# A nanobody for a DUF3846 protein: the interface, mutation by mutation

A tryptophan stands out on the target surface, set in a loop just past a short helix. Nearby, strands and loops mix hydrophobic side chains with several glutamates. The target is a DUF3846 domain-containing protein from Faecalibacillus, possibly a single domain of it, and the binder is a 116-residue nanobody.

Target: MKILIKHPETKPEELEILKLDLQNLSALLECWDIEVIKRPPFDELDIIILADGDGKLRDKQYNFEMWHGGIDKTVLVGTVLFVGINKQDQWIGLSNEQINFVKESFK

Starting nanobody: EVQLVESGGGLVQAGGSLRLSCAASGSGFSVFAMGWYRQAPGKQRVVVASIVDEDEIVYSNSVKGRFTISRDNAKNTVYLQMNSLKPEDTAVYYCWLFDSDGHDYWGQGTQVTVSS

Modelled complex:
Amino acid sequence: MKILIKHPETKPEELEILKLDLQNLSALLECWDIEVIKRPPFDELDIIILADGDGKLRDKQYNFEMWHGGIDKTVLVGTVLFVGINKQDQWIGLSNEQINFVKESFK
Amino acid sequence: EVQLVESGGGLVQAGGSLRLSCAASGSGFSVFAMGWYRQAPGKQRVVVASIVDEDEIVYSNSVKGRFTISRDNAKNTVYLQMNSLKPEDTAVYYCWLFDSDGHDYWGQGTQVTVSS
């Protein structure tokens, strides 16, 4: 299945993953406490962002931010993952349309 | 403290093969994951492949089907078999280790150069 990884100062890149479980994701995110970010525009397409829940406390490098109006923003630090989500809130692989949307968002 | 030592880099023609290896040594760590990152000239370091165990493997889409990661847990050693090499695979390849306490460690890097 496919997911997207975005390192600080890079474009999102496609990963092939055999099994979408917490162990693989923890290794890629370099953390044990995974934060789930469900915010526009990505959550409107059933895309969630996974990040290190302690990344700011661990002083990880700035990655990107999303603005939600006024002073409302989400700041992501360290490596992040983009994964799909189904109606049961289970993490799943990304479709080609979802991949294209994320990649266009960071052009 | 953990020390990572890479070997196996070099110059190779397009279509050729290289095998990278990296041994972890030291004390006070428990290996959770190992892998390979690469940094091409003028670019940032990105993941190539990671392995938690023999069936929890991730590849960058750019190397899937050409590269194979493997790990010898008894030796705390990770390998990267690189086949069908392309000029765009030219980079410094870094060994990476993520321990069970949440610490990450990096090798000094080994140069891989693929000529056309």

None of these nanobodies has been made or assayed, so all structures and binding effects are predictions. Numbering runs sequentially along each chain and follows no antibody scheme. Every mutation is in the binder, and each step is compared with the baseline, the best design up to that point.

## Step 1: V58R

V58 in CDR2 rests against target L15, I17, N24 and L28. Arginine here is strongly disfavored by the calculation, and the baseline stands. The variant has no reliable docking arrangement. A long, charged side chain probably cannot be accommodated on this largely hydrophobic patch.

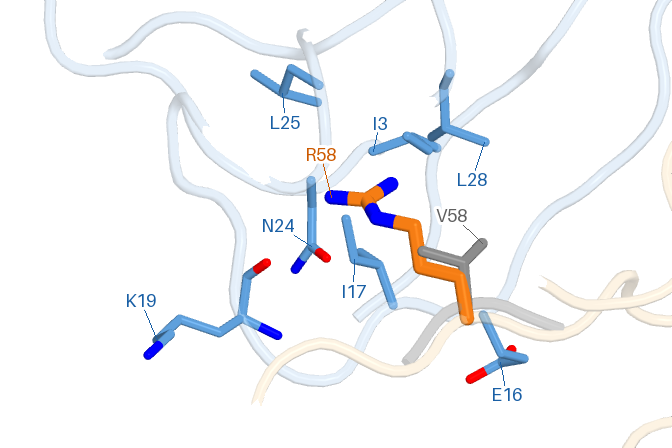
V58R overlaid on the baseline pose near target I17, N24 and L28, with the old side chain gray, the new one orange and target residues blue. Only one of the repeated predictions is pictured each time, with dashes for its possible hydrogen bonds; the text counts only contacts that most of the models share.

## Step 2: G102Y

G102 in CDR3 only grazes target W32 and R58. With tyrosine, predicted affinity is lower, so glycine stays. The new ring lies against target C31 and W32, and binder V52 picks up target Q23. However, binder F32 and F98 lose their contact with W32, and binder S100 loses its backbone hydrogen bond to it. The tyrosine seems to displace more than it adds.

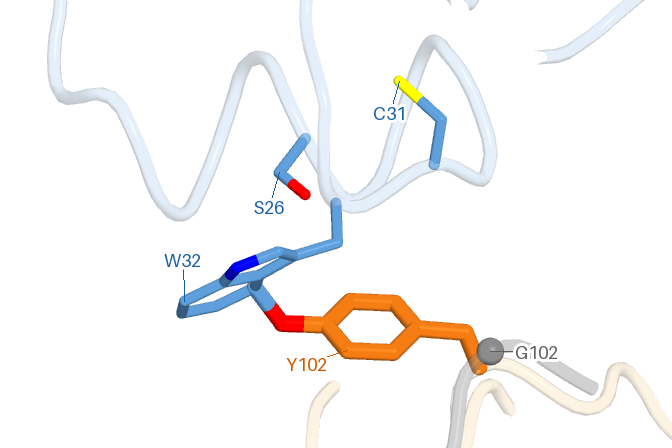
G102Y with target S26, C31 and W32.

## Step 3: A33G

A33 in CDR1 makes faint contact with target A27. Removing its methyl group is heavily disfavored by the calculation, and the mutation is dropped. The complex cannot be modelled with confidence. So slight a contact hardly explains this, though glycine may loosen the binder's own backbone.

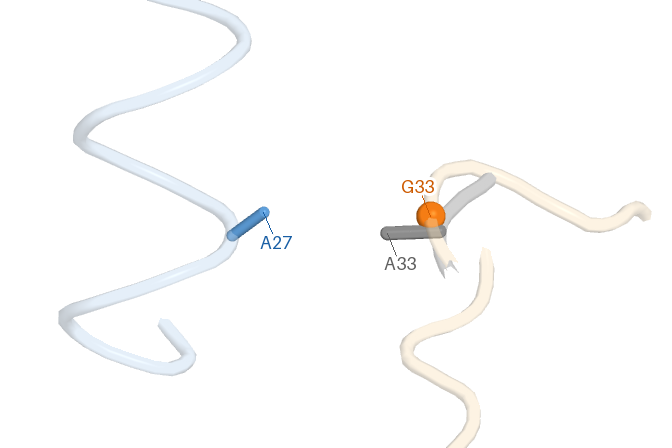
A33G with target A27.

## Step 4: F32M and D104E

F32 in CDR1 leans on target Q23 and W32, while D104 in CDR3 sits near the like charge of target E30. Predicted affinity is higher, and both mutations enter the baseline.

M32 touches target A27 and W32, and binder V52 gains contact with Q23. E104 remains near the charge of E30 but now also rests against that residue. Flexible methionine may fit the helix more easily, and the longer glutamate may add useful surface, but their contributions cannot be separated.

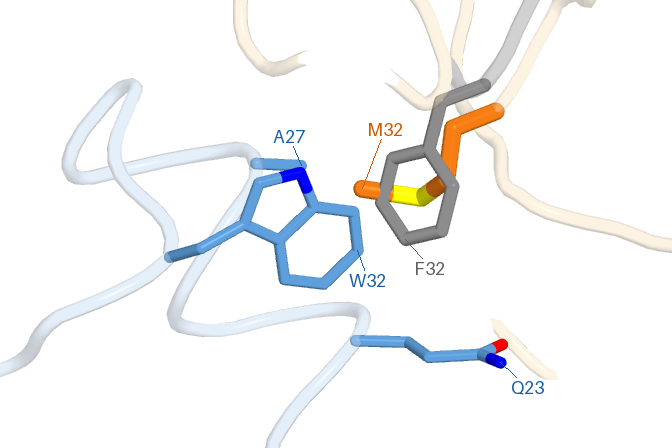
F32M with target Q23, A27 and W32.

## Step 5: S50L and Y59H

In CDR2, S50 just reaches target L28, and Y59 forms a backbone-to-backbone hydrogen bond with target E16. The calculation strongly disfavors this pair, and neither is kept. L50 makes fuller contact with L28 and H59 preserves the backbone bond, but binder W96 loses its hydrogen bond to target E30. That loss may reflect a shifted interface, for which either mutation could be responsible.

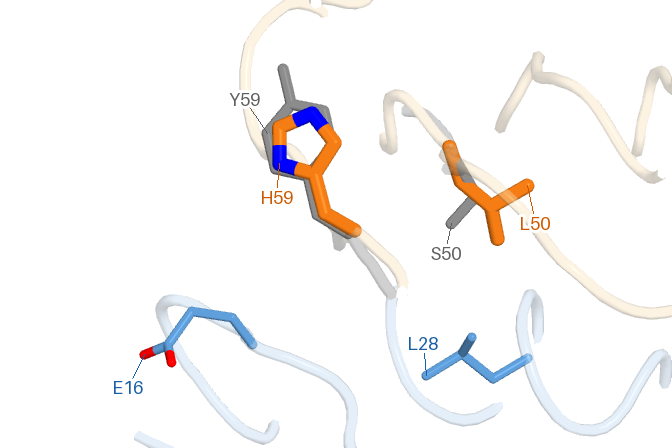
S50L and Y59H with target L28 and E16.

## Step 6: D55G and I57L

Both positions lie in CDR2. D55 brushes target L18 and K19, and I57 lightly meets target E16, I17, L18 and N24. Predicted affinity is much lower, leaving the baseline unchanged. No dependable pose emerges. The original contacts are too light to account for this, so a change in CDR2's own shape is a possible cause.

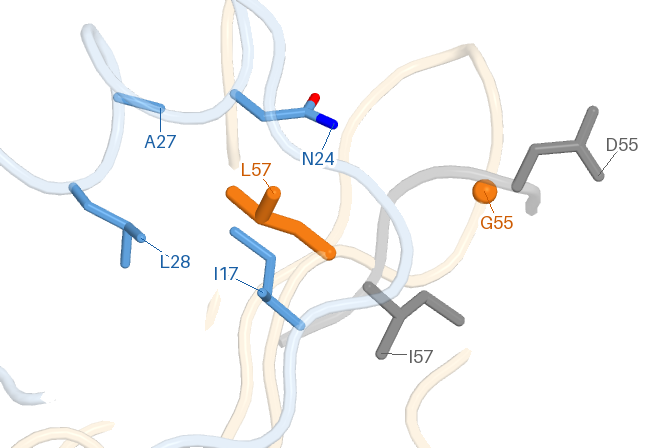
D55G and I57L with target I17, N24, A27 and L28.

## Step 7: Y59N

Y59 in CDR2 pairs with target E16 through the backbone. Asparagine is strongly disfavored by the calculation and is discarded. The binder's placement becomes uncertain. Asparagine has the same backbone groups, but it is a poor strand former and may hold them less well in position.

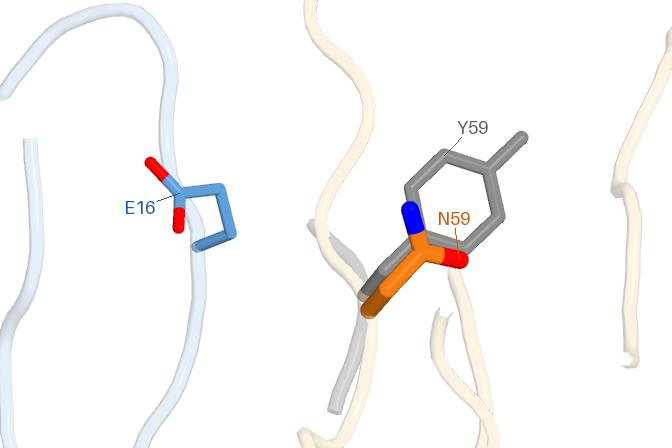
Y59N with target E16.

## Step 8: S50I and S100E

S50 in CDR2 has only marginal contact with target L28, and S100 in CDR3 makes a backbone hydrogen bond to target W32. The pair is favored by the calculation and becomes part of the baseline.

I50 settles against L28, while E100 retains the backbone bond. Added hydrophobic contact is a plausible reason, although this step does not isolate it. Leucine also reached L28 in step 5, so either side-chain shape matters or Y59H caused that decline.

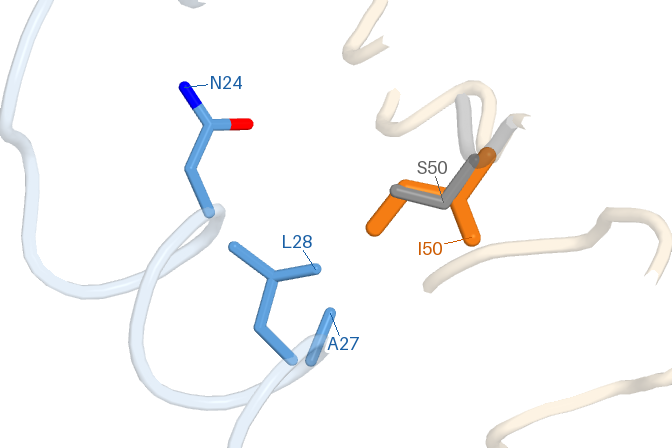
S50I with target N24, A27 and L28.

## Step 9: D55L and I57L

In the current baseline, CDR2's D55 has no consistent target contact and I57 only skims target E16. Predicted affinity falls sharply, and both original residues stay. L55 grazes target L18, and L57 grazes E16, I17 and L18, which explains little. Steps 6 and 9 both introduce L57 and both remove D55, so either change could be the costly one.

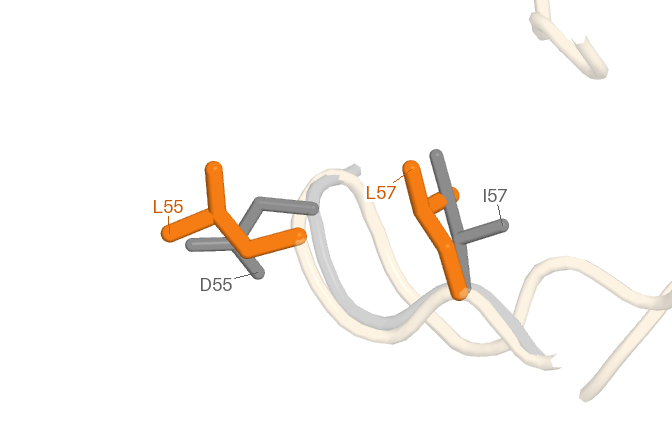
D55L and I57L, with no target residue close enough to be drawn.

## Step 10: Y59E

Y59 in CDR2 still contributes its backbone hydrogen bond to target E16. With glutamate, predicted affinity is higher, and Y59E is carried forward. The bond is unchanged and no new contact appears, so the contacts do not explain the gain. Glutamate may suit the binder's local surroundings. Its contrast with asparagine suggests that the side chain matters even where the interface uses the backbone.

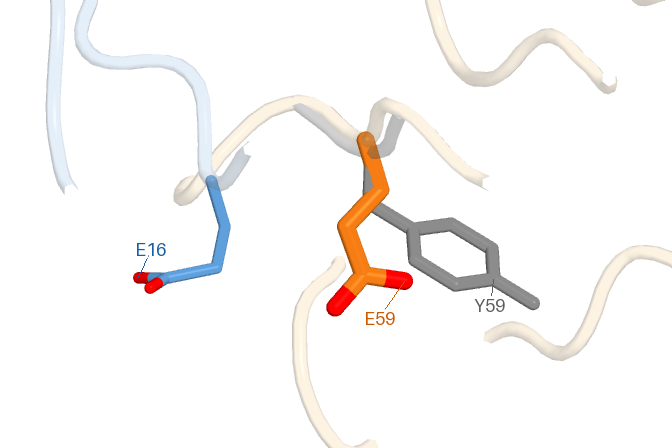
Y59E with target E16.

## Step 11: A33G and D53G

A33 in CDR1 lightly touches target A27, as D53 in CDR2 does target Q23. The two glycines are disfavored by the calculation and are not adopted.

G33 has no lasting contact, while G53 still brushes Q23. Binder V52 gains A27, and binder E56 no longer sits near the like charge of target D21. These shifts do not explain the decline. Added flexibility might, consistent with step 3, although the penalty here is smaller.

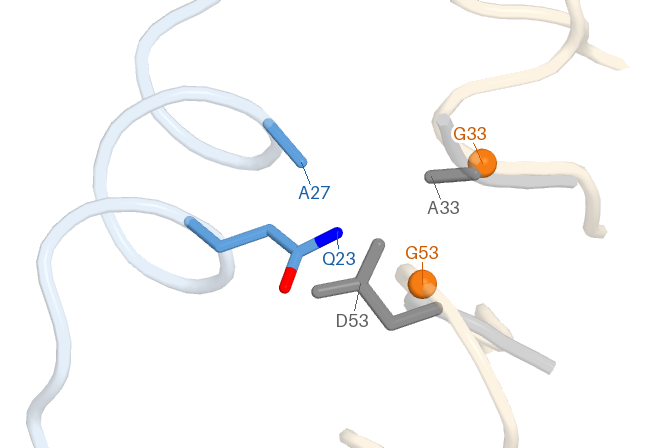
A33G and D53G with target A27 and Q23.

## Step 12: V58L and F98T

V58 in CDR2 nestles against target L15, I17 and L28, and F98 in CDR3 covers target A27, E30 and C31. Predicted affinity is far lower, so the baseline holds. The variant finds no convincing pose. Leucine may crowd the first patch, or threonine may leave the second uncovered, and the pairing hides which matters more.

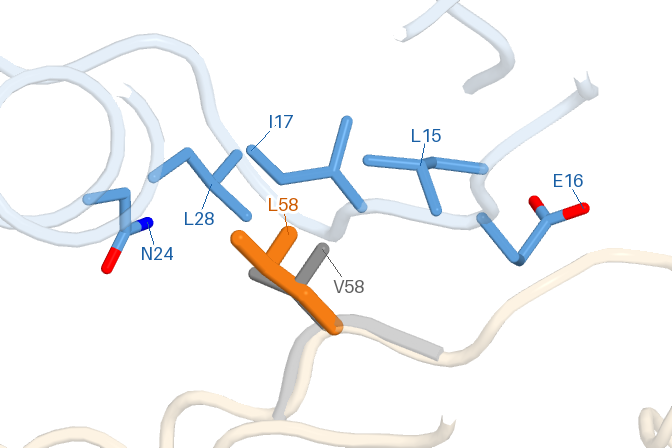
V58L overlaid on the baseline pose near target L15, I17 and L28.

## Step 13: F98V

This step changes only F98, the CDR3 ring lying across target A27, E30 and C31. The calculation strongly disfavors valine, and phenylalanine remains. Again the docking is unreliable. Hydrophobicity alone appears insufficient, probably because valine lacks the ring's reach and broad face.

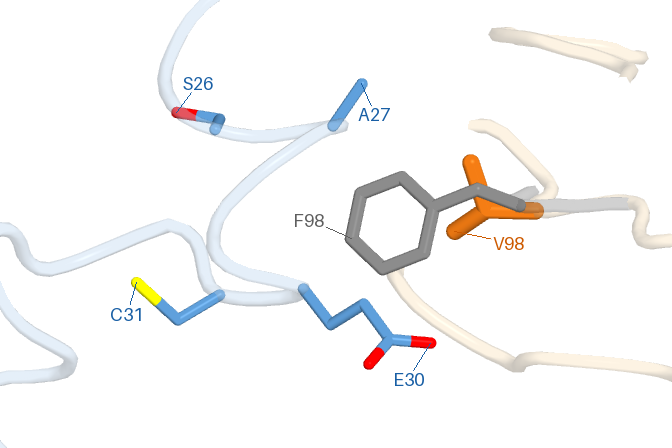
F98V overlaid on the baseline pose near target A27, E30 and C31.

## Step 14: V52K

V52 in CDR2 sits against Q23 and N24 of the target helix. Lysine gives much lower predicted affinity and is set aside. No trustworthy complex is obtained. Although these target residues are polar, the space beside them probably suits a compact side chain better than a long, charged one.

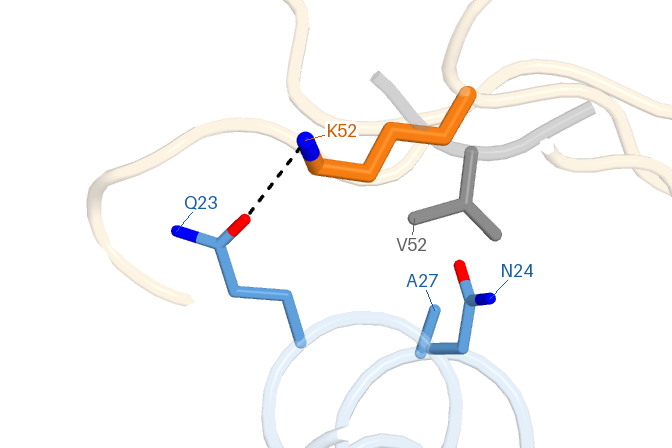
V52K with target Q23, N24 and A27.

## Step 15: I50S

I50 in CDR2 lies against target L28, and this mutation restores the starting serine. The reversion is strongly disfavored by the calculation, so isoleucine stays. S50 makes only glancing contact with target N24 and L28. This isolates position 50 and supports the inference that its hydrophobic contact drove much of the gain in step 8. The effect of S100E alone remains unknown.

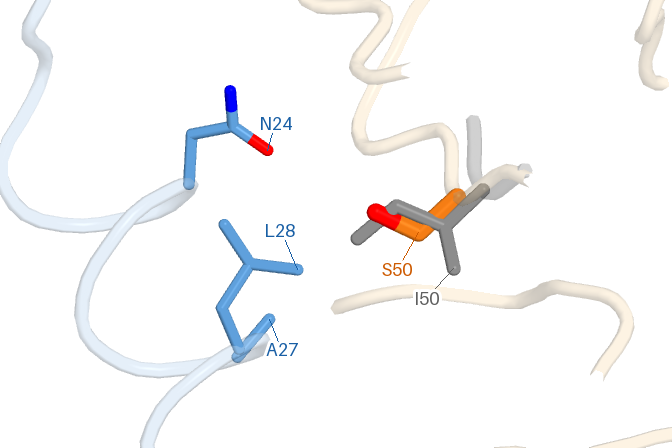
I50S with target N24, A27 and L28.

## Step 16: D53S and F98W

D53 in CDR2 grazes target Q23, while F98 in CDR3 meets target A27, E30 and C31. Predicted affinity is lower, and neither mutation is retained.

S53 forms a hydrogen bond to Q23, and W98 extends the ring's footprint to target S26 and W32. Binder V52 gains A27 and binder W96 rests against E30, while binder E104 loses its close fit with E30. The richer interface does not explain the decline. The larger ring may strain its neighbors, or D53 may have a structural role.

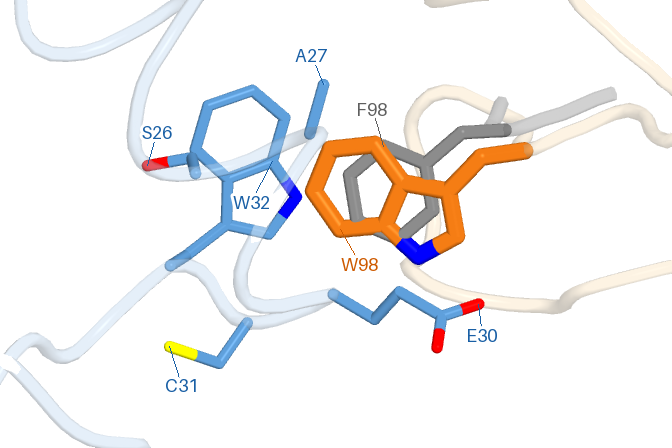
F98W with target S26, A27, E30, C31 and W32.

## Step 17: I50Y and E56Y

In CDR2, I50 contacts target L28. E56 forms a salt bridge with target K19 and a hydrogen bond to N24, despite lying near the like charge of D21. The two tyrosines are heavily disfavored by the calculation, and the baseline is kept. The pose is left unresolved. A ring may be too bulky at 50, and tyrosine cannot replace the salt bridge at 56, so either could be responsible.

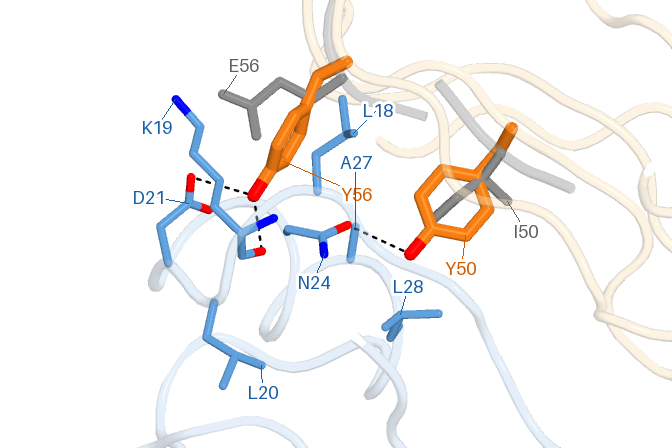
I50Y and E56Y with target K19, D21, N24 and L28.

## Step 18: F98I and D101F

In CDR3, F98 spans target A27, E30 and C31, and D101 is just within reach of target W32. Predicted affinity drops steeply, and both mutations are rejected. The binder has no well-defined position. Losing the ring at 98 is a likely cause, given F98V, but D101F may contribute.

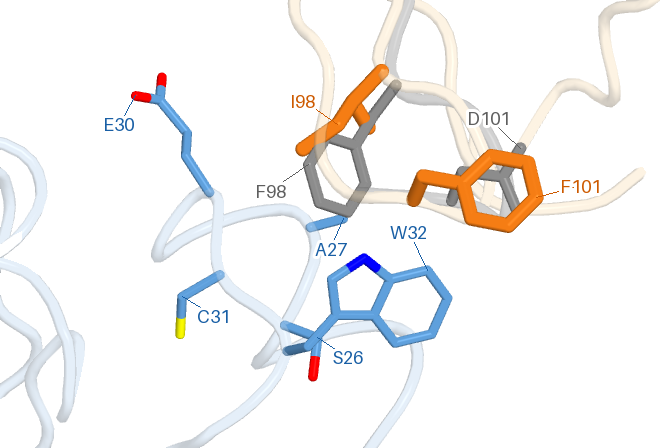
F98I and D101F with target A27, E30, C31 and W32.

## The final design

The best design is the baseline reached at step 10, carrying F32M, S50I, Y59E, S100E and D104E. Its predicted affinity is far higher than the starting nanobody's, and its interface is modelled with confidence.

Final nanobody: EVQLVESGGGLVQAGGSLRLSCAASGSGFSVMAMGWYRQAPGKQRVVVAIIVDEDEIVESNSVKGRFTISRDNAKNTVYLQMNSLKPEDTAVYYCWLFDEDGHEYWGQGTQVTVSS

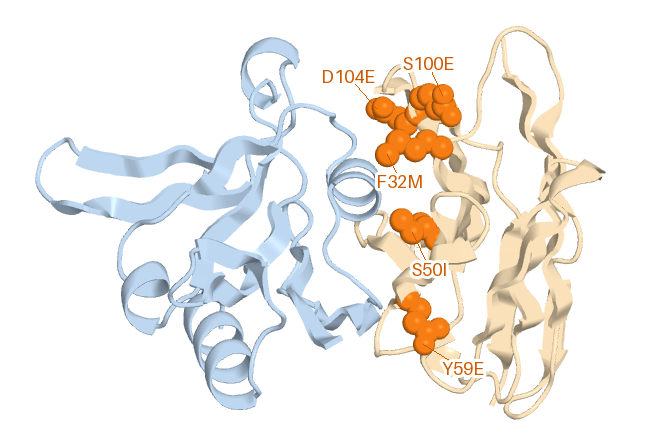
The whole final complex, with the target pale blue, the binder pale orange and side chains that differ from the start as orange spheres.

## What this target wants from a binder

The predictions favor compact hydrophobic side chains in CDR2: I50 against target L28, V58 against L15, I17 and L28, and V52 against Q23 and N24. In CDR3 they favor phenylalanine at 98, covering target A27, E30 and C31, beside binder W96 and its hydrogen bond to E30. Methionine at binder 32 and glutamate at 104 are favored as a pair. Target W32, though conspicuous, is not among the final design's firm contacts.

Polar contacts line the rest of the modelled site. Binder E59 and N61 pair with the backbones of target E16 and E14, and glutamate is the preferred side chain among those tried at 59. Binder E56 and K64 form salt bridges with target K19 and E16. Framework residues Q44, V46 and V47 engage target I5, H7, E9 and T10, although their importance is untested.

The predictions argue against long, charged side chains at binder 52 and 58, serine at 50, asparagine at 59, small branched residues at 98, glycine at 33 and tyrosine at 102. They also discourage changing D55 and I57 together. Overall, they favor a snug fit to the target's helix and neighboring strand, while extra contacts from larger rings bring no predicted gain in these variants.